Our target is a YqcC family protein from Gammaproteobacteria. The site is a surface formed by helices, with a hydrophobic patch bordered by charged side chains, and facing it is a minibinder of 66 residues. All the structures and binding effects here come from computation rather than measurement, so they may be mistaken.

Here is the target sequence: MTSTTPDRLYIAIAAELLDIRAEMSALQLWQSEAPCEEALASHAPFCVDTLEFTQWVQFVFLVRMHKVIEQRQPLPQSCDIAPMAEEYFKQHGGAGNALINSLRRVDDLISGRADAALKRAPLSS

And here is the starting binder: QNELEEILKNAKTRFELLEDMSFLFRKKTGSKEAATEMLEIALEGGLSPEEIVELFEKFMKEIKEQ

Structure prediction before any mutation:
Amino acid sequence: MTSTTPDRLYIAIAAELLDIRAEMSALQLWQSEAPCEEALASHAPFCVDTLEFTQWVQFVFLVRMHKVIEQRQPLPQSCDIAPMAEEYFKQHGGAGNALINSLRRVDDLISGRADAALKRAPLSS
Amino acid sequence: QNELEEILKNAKTRFELLEDMSFLFRKKTGSKEAATEMLEIALEGGLSPEEIVELFEKFMKEIKEQ
């Protein structure tokens, strides 16, 4: 049996990636200059040794997902970015909640929990 | 401004063009919902780069007429 990702799942993920970009821009976390190639090539999880979390989202995760959507590549089997976002924004008094919520929906969509993503109550700002 | 011209000159792929155009639309109009709708129409329809630009212009015109 060939496993294929339905078009509507790619479309739902793409819509969340647009939200993530807009929310990062509103927080002034969207950068015009990319980190150097060496920093992007880190083998550590989330490039924790070379990148801030939001740089990893912008220059590693979104770049990879744009390619996945463009080329209809298989989605990763699981995705757990939202806990990292919750930790990163812990000291921001709720300012990151919209971004955290968007990342939770992406985690659920990629991980095959689409129904849960639709029913989950968002974090309040 | 020249933001639209920058997008058209710099886009390397169809999805990159679409994502940049959708973000520009959202930024200019403030409408999250319309920007998402435009993105979804273009992806679902498999629109070409030319059709994406036409869709953007159609959506901008419709927002102005509301």
């Amino acid at each position: 049996m060939t496993s294929t990702t339905p078009d509507r799942l790619y479309i739902a993920i793409a819509a969340e990636l647009l939200d993530i970009r807009a929310e990062m821009s509103a927080l002034q976390l969207w950068q015009s200059e990319a980190p150097c190639e060496e920093a992007l090539a880190s083998h550590a999880p989330f490039c924790v040794d070379t990148l801030e979390f939001t740089q990893w989202v912008q220059f590693v995760f979104l770049v990879r997902m744009h390619k996945v959507i463009e080329q209809r590549q298989p989605l990763p089997q699981s995705c757990d970015i939202a806990p990292m976002a919750e930790e990163y924004f812990k000291q921001h008094g709720g300012a990151g909640n919209a971004l955290i919520n968007s990342l939770r929906r992406v985690d659920d969509l990629i991980s095959g929990r689409a129904d849960a993503a639709l029913k989950r109550a968002p974090l309040s700002s | 401004q020249n933001e639209l011209e920058e997008i058209l000159k710099n886009a390397k792929t169809r999805f990159e063009l679409l994502e940049d155009m959708s973000f520009l639309f959202r930024k200019k109009t403030g409408s999250k919902e319309a920007a998402t709708e435009m993105l979804e129409i273009a992806l679902e329809g498999g629109l070409s780069p030319e059709e994406i630009v036409e869709l953007f212009e159609k959506f901008m015109k419709e927002i102005k007429e509301q």

From the binder's second helix, Phe15 rests against target Ala14, His66, Ile69 and Glu70, while Phe23 covers target Leu18, Arg21, Ala22 and Ser25. From its third helix, Leu39 meets target Ala14 and Ala15, and Glu40, Leu43 and Glu44 gather around target Ile11. Salt bridges join binder Asp20 to target Arg21, and binder Arg26 and Lys32 to target Asp19. Each round makes replacements in the binder and is compared with the current lead, the best design so far.

We begin with Ala35Gly, which is predicted to bind much worse. Both residues, in the third helix, only graze target Leu18. Elsewhere, binder Arg14 gains a salt bridge to target Glu70, and binder Phe23 loses target Ser25. These shifts explain little, but glycine favors helices less than alanine does and may loosen this one.

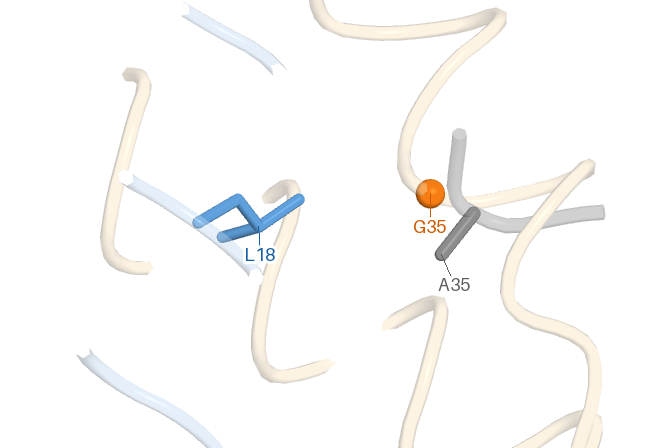
Ala35Gly beside target Leu18, with the old side chain in gray, the new one in orange and target residues in blue. Each close-up shows one of several predicted models, with close polar atoms joined by dashes; some don't hold up in repeat predictions, and the text doesn't count them.

Ala35Leu is expected to be a far weaker binder too. The binder adopts a different pose, with the leucine brushing target Arg72 instead of Leu18. With both a smaller and a larger residue faring badly, alanine seems to be the size that fits.

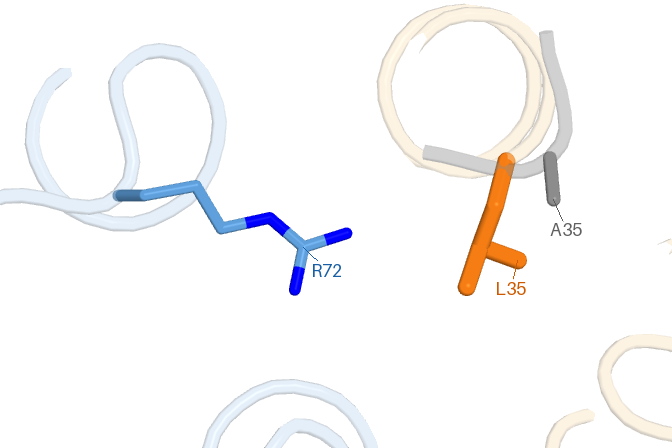
Ala35Leu and target Arg72, with the old binder superimposed on the new pose.

Next comes Thr13Arg/Lys32His, predicted to destabilize the complex severely. No reliable pose emerges. Thr13 is a loop residue at the edge of target Glu70, and Lys32 pairs with target Asp19. A shorter, mostly neutral histidine would struggle to keep that salt bridge, though either replacement could be responsible.

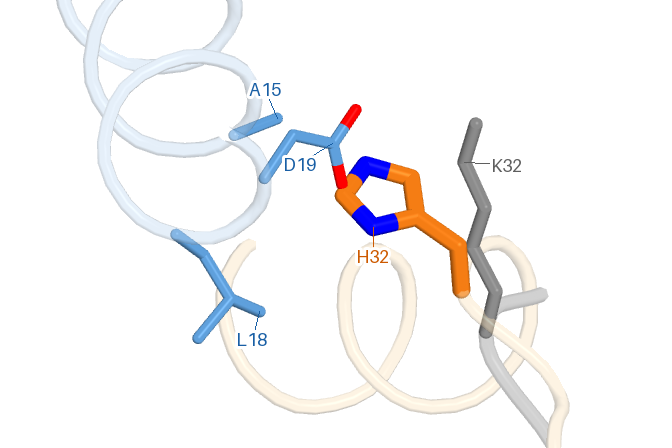
Lys32His near target Ala15, Leu18 and Asp19, with the variant superimposed on the earlier design's pose.

Arg26Ser, on its own, is predicted to be highly damaging. The arginine reaches from the second helix to bridge with target Asp19 and lie against Ala22, whereas serine makes no lasting contact. This position apparently needs length and positive charge.

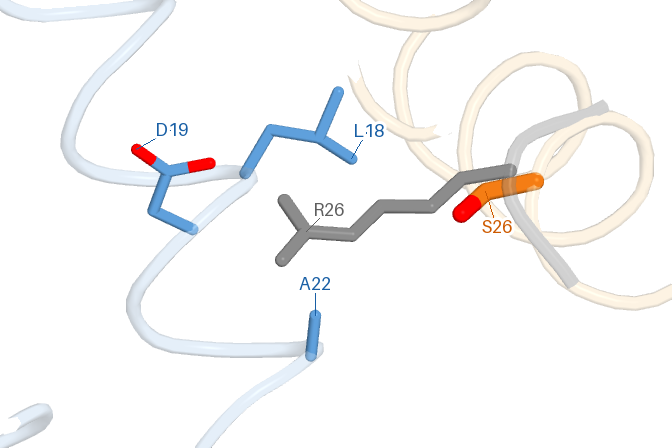
Arg26Ser with target Leu18, Asp19 and Ala22.

With Glu44Tyr, the design is predicted to bind far worse. The ring keeps glutamate's contact with target Ile11 and adds Asp7 and Arg72. However, binder Phe15 loses target Ala14 and its backbone hydrogen bond to Glu70, and binder Phe23 loses target Ser25. Extra contact at the edge may come at the expense of these central residues.

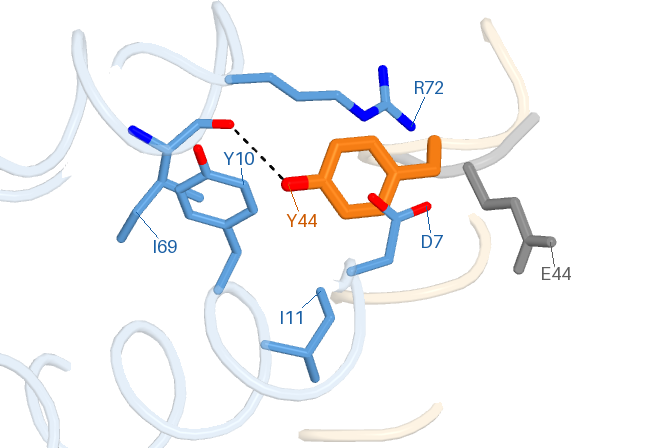
Glu44Tyr among target Asp7, Tyr10, Ile11, Ile69 and Arg72, with the old binder superimposed on the new pose.

Asp20Val/Glu40Lys is expected to be a much weaker binder, and it cannot be placed on the target with confidence. Valine cannot form the salt bridge to target Arg21, and lysine reverses the charge beside target Ile11. We cannot separate their effects.

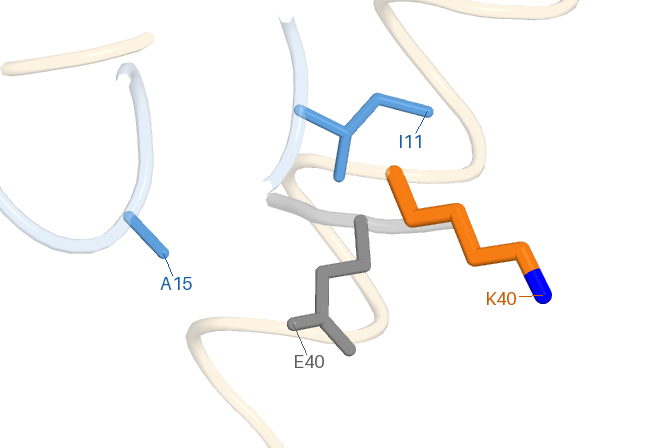
Glu40Lys near target Ile11 and Ala15.

Glu19Asp/Lys32Arg is predicted to stabilize the complex, and it becomes the current lead. Binder Glu19, in the second helix, only skims target Leu17, Leu18, Arg21 and His66, but the shorter aspartate forms a salt bridge with Arg21. Binder Arg32 keeps the bridge to target Asp19. Both replacements preserve charge, so better geometry is a plausible reason, though neither is tested alone.

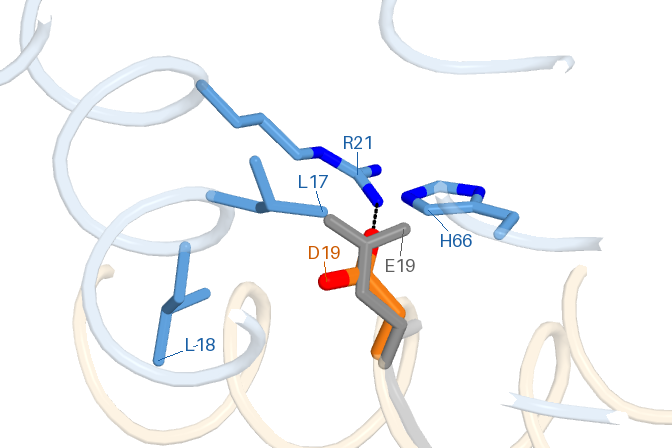
Glu19Asp with target Leu17, Leu18, Arg21 and His66.

Building on that, Phe15His/Arg26Leu is predicted to bind worse. Histidine still touches target His66 and Glu70, but gives up Ala14, Ile69 and the backbone hydrogen bond. Leucine trades target Asp19 and Ala22 for Leu18. Binder Leu43 picks up target Ile69 and Arg72, which apparently does not make up for reduced aromatic packing and a lost salt bridge.

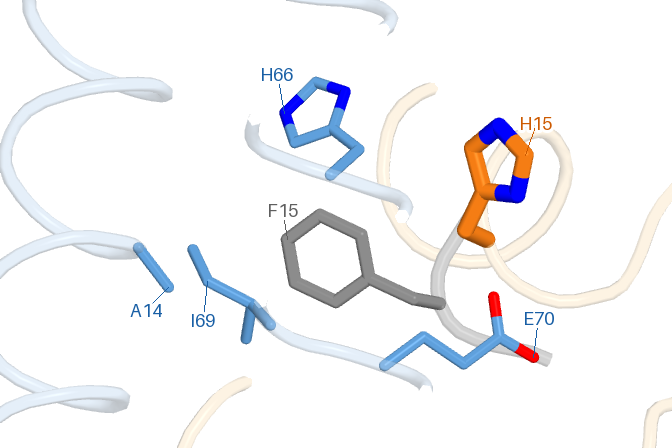
Phe15His with target Ala14, His66, Ile69 and Glu70.

Now Ser22Trp/Leu43Asn, which is predicted to be very damaging and yields no dependable pose. Ser22, in the second helix, sits against target Leu18, where tryptophan may be too large. Asparagine puts a polar amide where leucine covers target Ile11. Either could disrupt the fit.

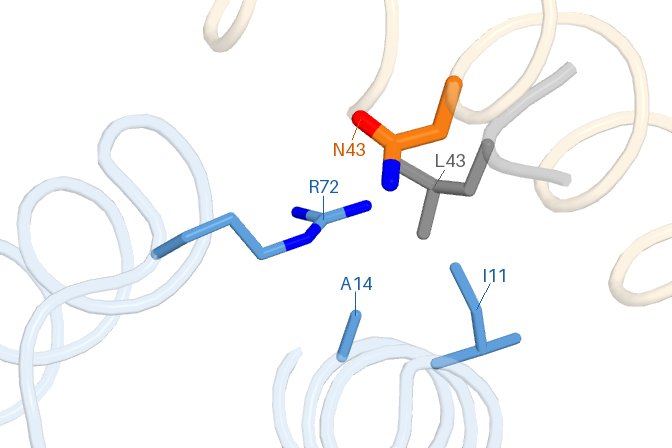
Leu43Asn near target Ile11, Ala14 and Arg72.

Ser22Phe/Glu44Leu is predicted to destabilize the complex greatly. Phe22 still meets target Leu18, and Leu44 presses on target Asp7 and Ile11, where the current lead's glutamate just brushes Ile11. But binder Phe23 loses Leu18, and binder Phe15 loses target Ala14 and Ile69. The added bulk may be lifting the existing rings away.

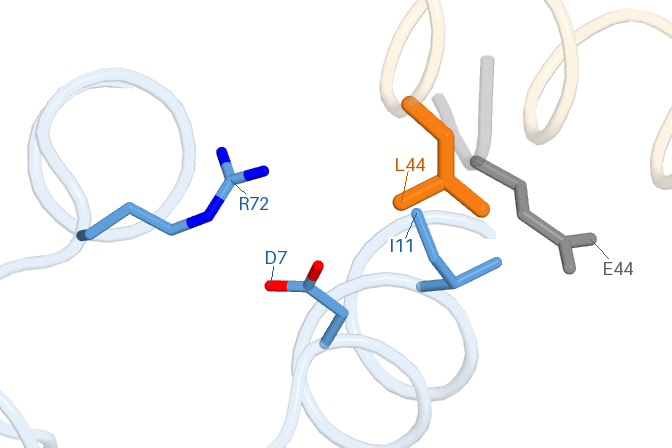
Glu44Leu with target Asp7, Ile11 and Arg72.

For Ala35Tyr/Glu40Tyr, we expect a far weaker binder. Tyr35 lies against target Leu18 and hydrogen bonds to target Asp19, while Tyr40 retains target Ile11. Meanwhile, binder Leu39 shifts from Leu18 toward target Ala15, and binder Phe23 loses target Ser25. Crowding at position 35 would agree with the leucine result, but Tyr40 may contribute.

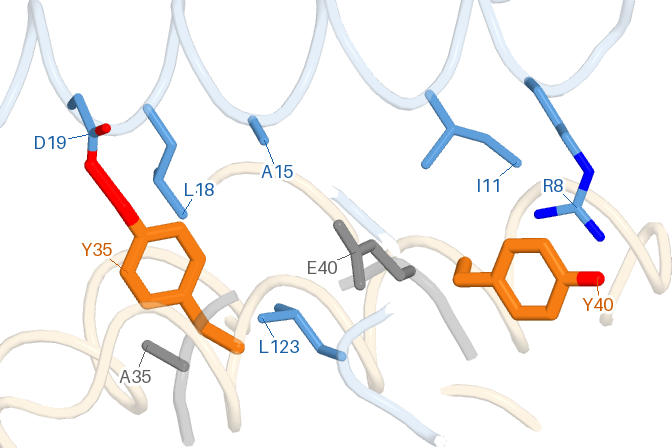
Ala35Tyr/Glu40Tyr among target Arg8, Ile11, Ala15, Leu18, Asp19 and Leu123.

Asp20Glu is predicted to bind worse. Both acids reach from the second helix to form a salt bridge with target Arg21, so the contacts offer no explanation. Perhaps the longer, more flexible side chain costs more to hold in place.

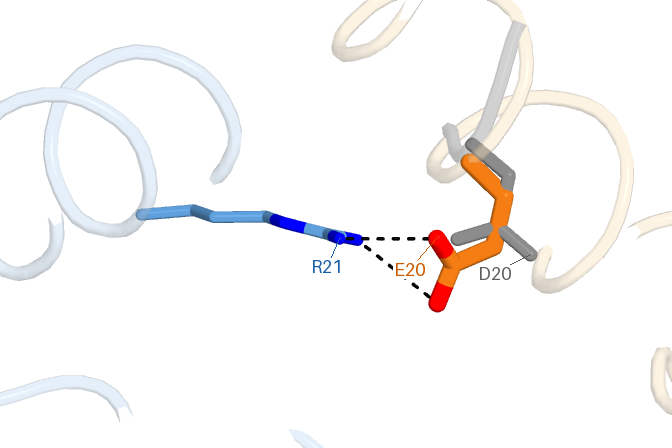
Asp20Glu and target Arg21.

Arg26His/Glu44Leu is predicted to be strongly damaging. Histidine loses the bridge to target Asp19 and scarcely reaches Ala22. Leu44 again meets target Asp7 and Ile11, and binder Phe15 again loses target Ala14. The pattern echoes earlier rounds at both positions, so either may be costly.

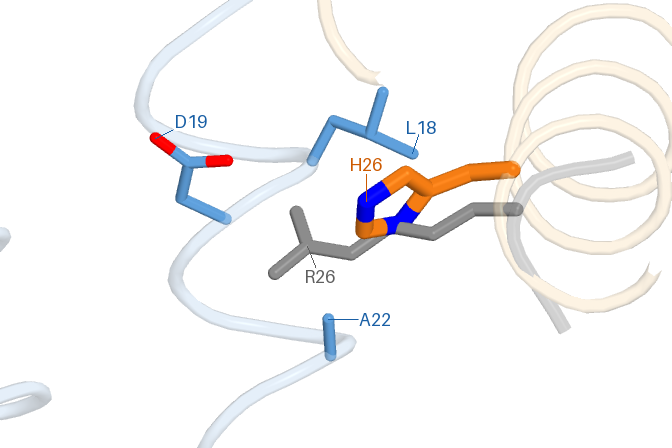
Arg26His with target Leu18, Asp19 and Ala22.

Then Glu16His/Phe23Tyr is predicted to bind much worse. Neither residue at position 16 keeps a stable hold on the target. Tyr23 gains a hydrogen bond to target Ser25 but leaves Leu18, as does binder Leu39, and binder Phe15 loses its backbone bond to target Glu70. Uncovering Leu18 may outweigh the new hydrogen bond, although an indirect effect of His16 remains possible.

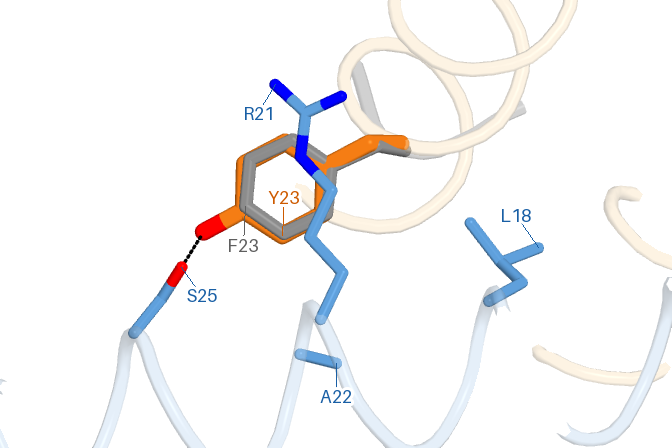
Phe23Tyr with target Leu18, Arg21, Ala22 and Ser25.

Ser22Thr is predicted to destabilize the complex sharply. Threonine touches target Leu18 just as serine does, but binder Leu39 loses its contact there. Together with the tryptophan and phenylalanine variants, this suggests a space too tight for even an extra methyl group.

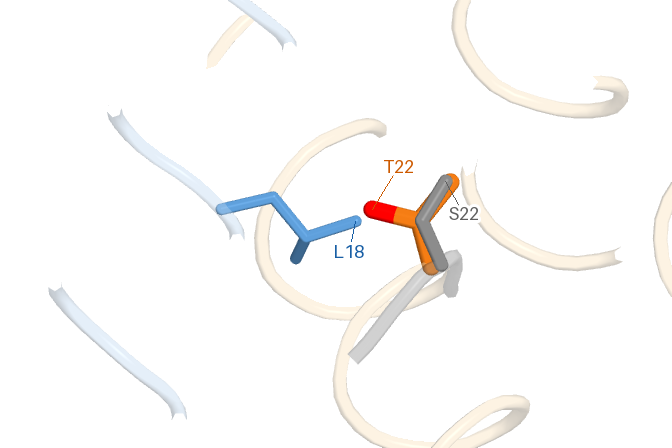
Ser22Thr against target Leu18.

Arg14Glu/Glu40Ile is predicted to be advantageous and takes over as the current lead. Position 14, in the second helix, only grazes target Glu70 with either charge. Ile40 keeps target Ile11 and also reaches Leu123, while binder Leu39 gains target Ala15. A compact hydrophobic residue plausibly suits this spot better than an acid, or than the lysine and tyrosine tried earlier, but we cannot assign it the credit alone.

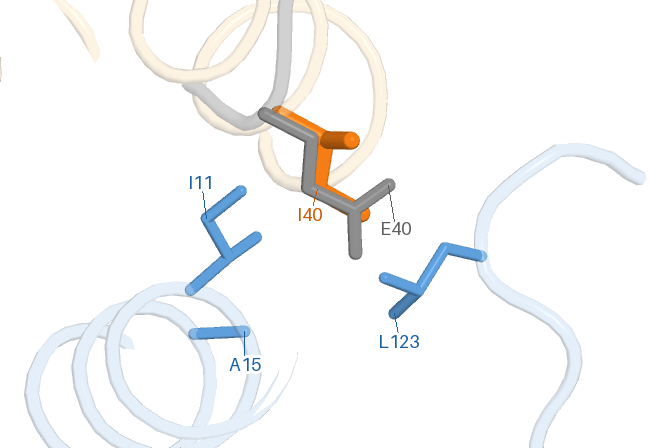
Glu40Ile with target Ile11, Ala15 and Leu123.

From there, Phe15Ile/Arg32Glu is expected to be a much weaker binder. Isoleucine keeps target His66, Ile69 and Glu70, including the backbone hydrogen bond, but misses Ala14. Glu32 has no persistent contact, and its charge would repel target Asp19, the arginine's partner. Both losses could matter.

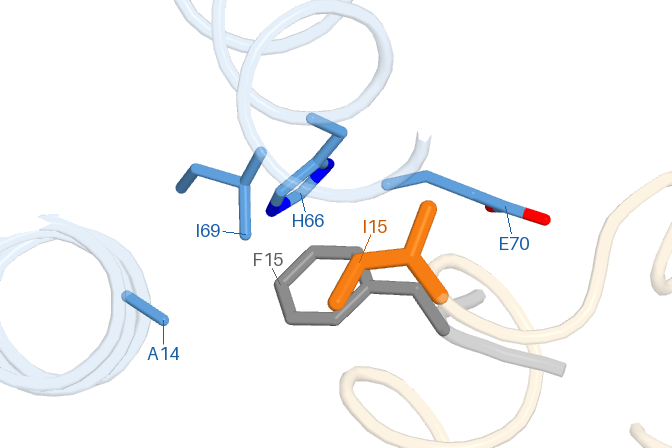
Phe15Ile with target Ala14, His66, Ile69 and Glu70.

Asp19Met is predicted to bind better and becomes the current lead. The binder's aspartate gives up its salt bridge to target Arg21, and methionine settles against target Ala14, Leu17, Leu18 and His66. Binder Thr13 gains a hydrogen bond to target Glu70 as binder Phe15 loses its own. A flexible, nonpolar side chain seems to fill a hollow that both acids leave largely empty, while binder Asp20 still pairs with Arg21.

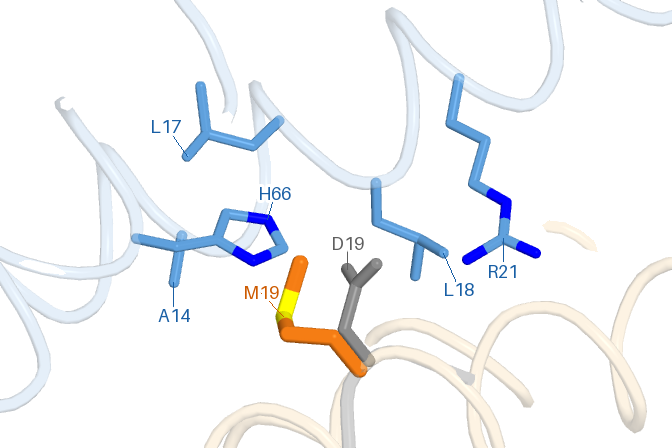
Asp19Met with target Ala14, Leu17, Leu18, Arg21 and His66.

That design is the best overall. Relative to the start it carries Arg14Glu/Glu19Met/Lys32Arg/Glu40Ile, and it is predicted to bind far better, with a confidently modelled interface.

Here is its sequence: QNELEEILKNAKTEFELLMDMSFLFRKKTGSREAATEMLIIALEGGLSPEEIVELFEKFMKEIKEQ

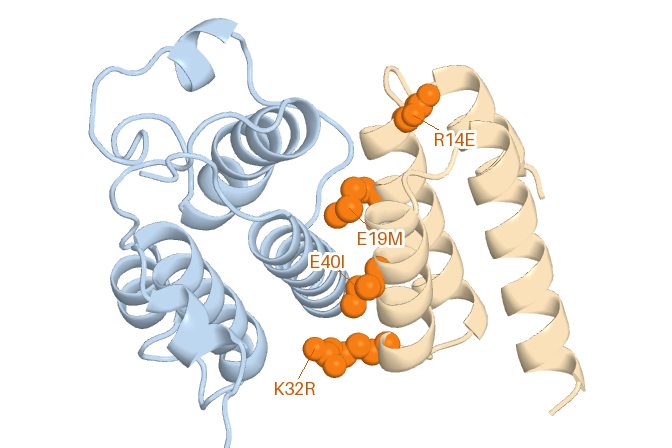
The whole final complex, with the target in pale blue, the binder in pale orange and the side chains that differ from the start as orange spheres.

So what does this target want? The predictions favor close hydrophobic cover along its helices. That means phenylalanine at binder position 15 against target Ala14, His66 and Ile69, methionine at 19 against target Leu17 and Leu18, and phenylalanine at 23 over target Leu18 and Ala22. From the third helix, binder Leu39 covers target Ala14, Ala15 and Leu18, while binder Ile40 and Leu43 cover target Ile11.

Around that patch, they favor matched charges: aspartate at binder position 20 for target Arg21, and arginines at 26 and 32 for target Asp19, even though Arg32 lies near the like charge of target Arg105. Binder Thr13 adds a hydrogen bond to target Glu70.

They also favor keeping binder Ser22 and Ala35 as they are, small residues beside target Leu18, and keeping glutamate at 44. The things to avoid are bulk at 22 or 35, glycine at 35, large hydrophobic residues at 44, loss of the positive charges facing target Asp19, and new contacts that pull the phenylalanines or Leu39 off the hydrophobic patch.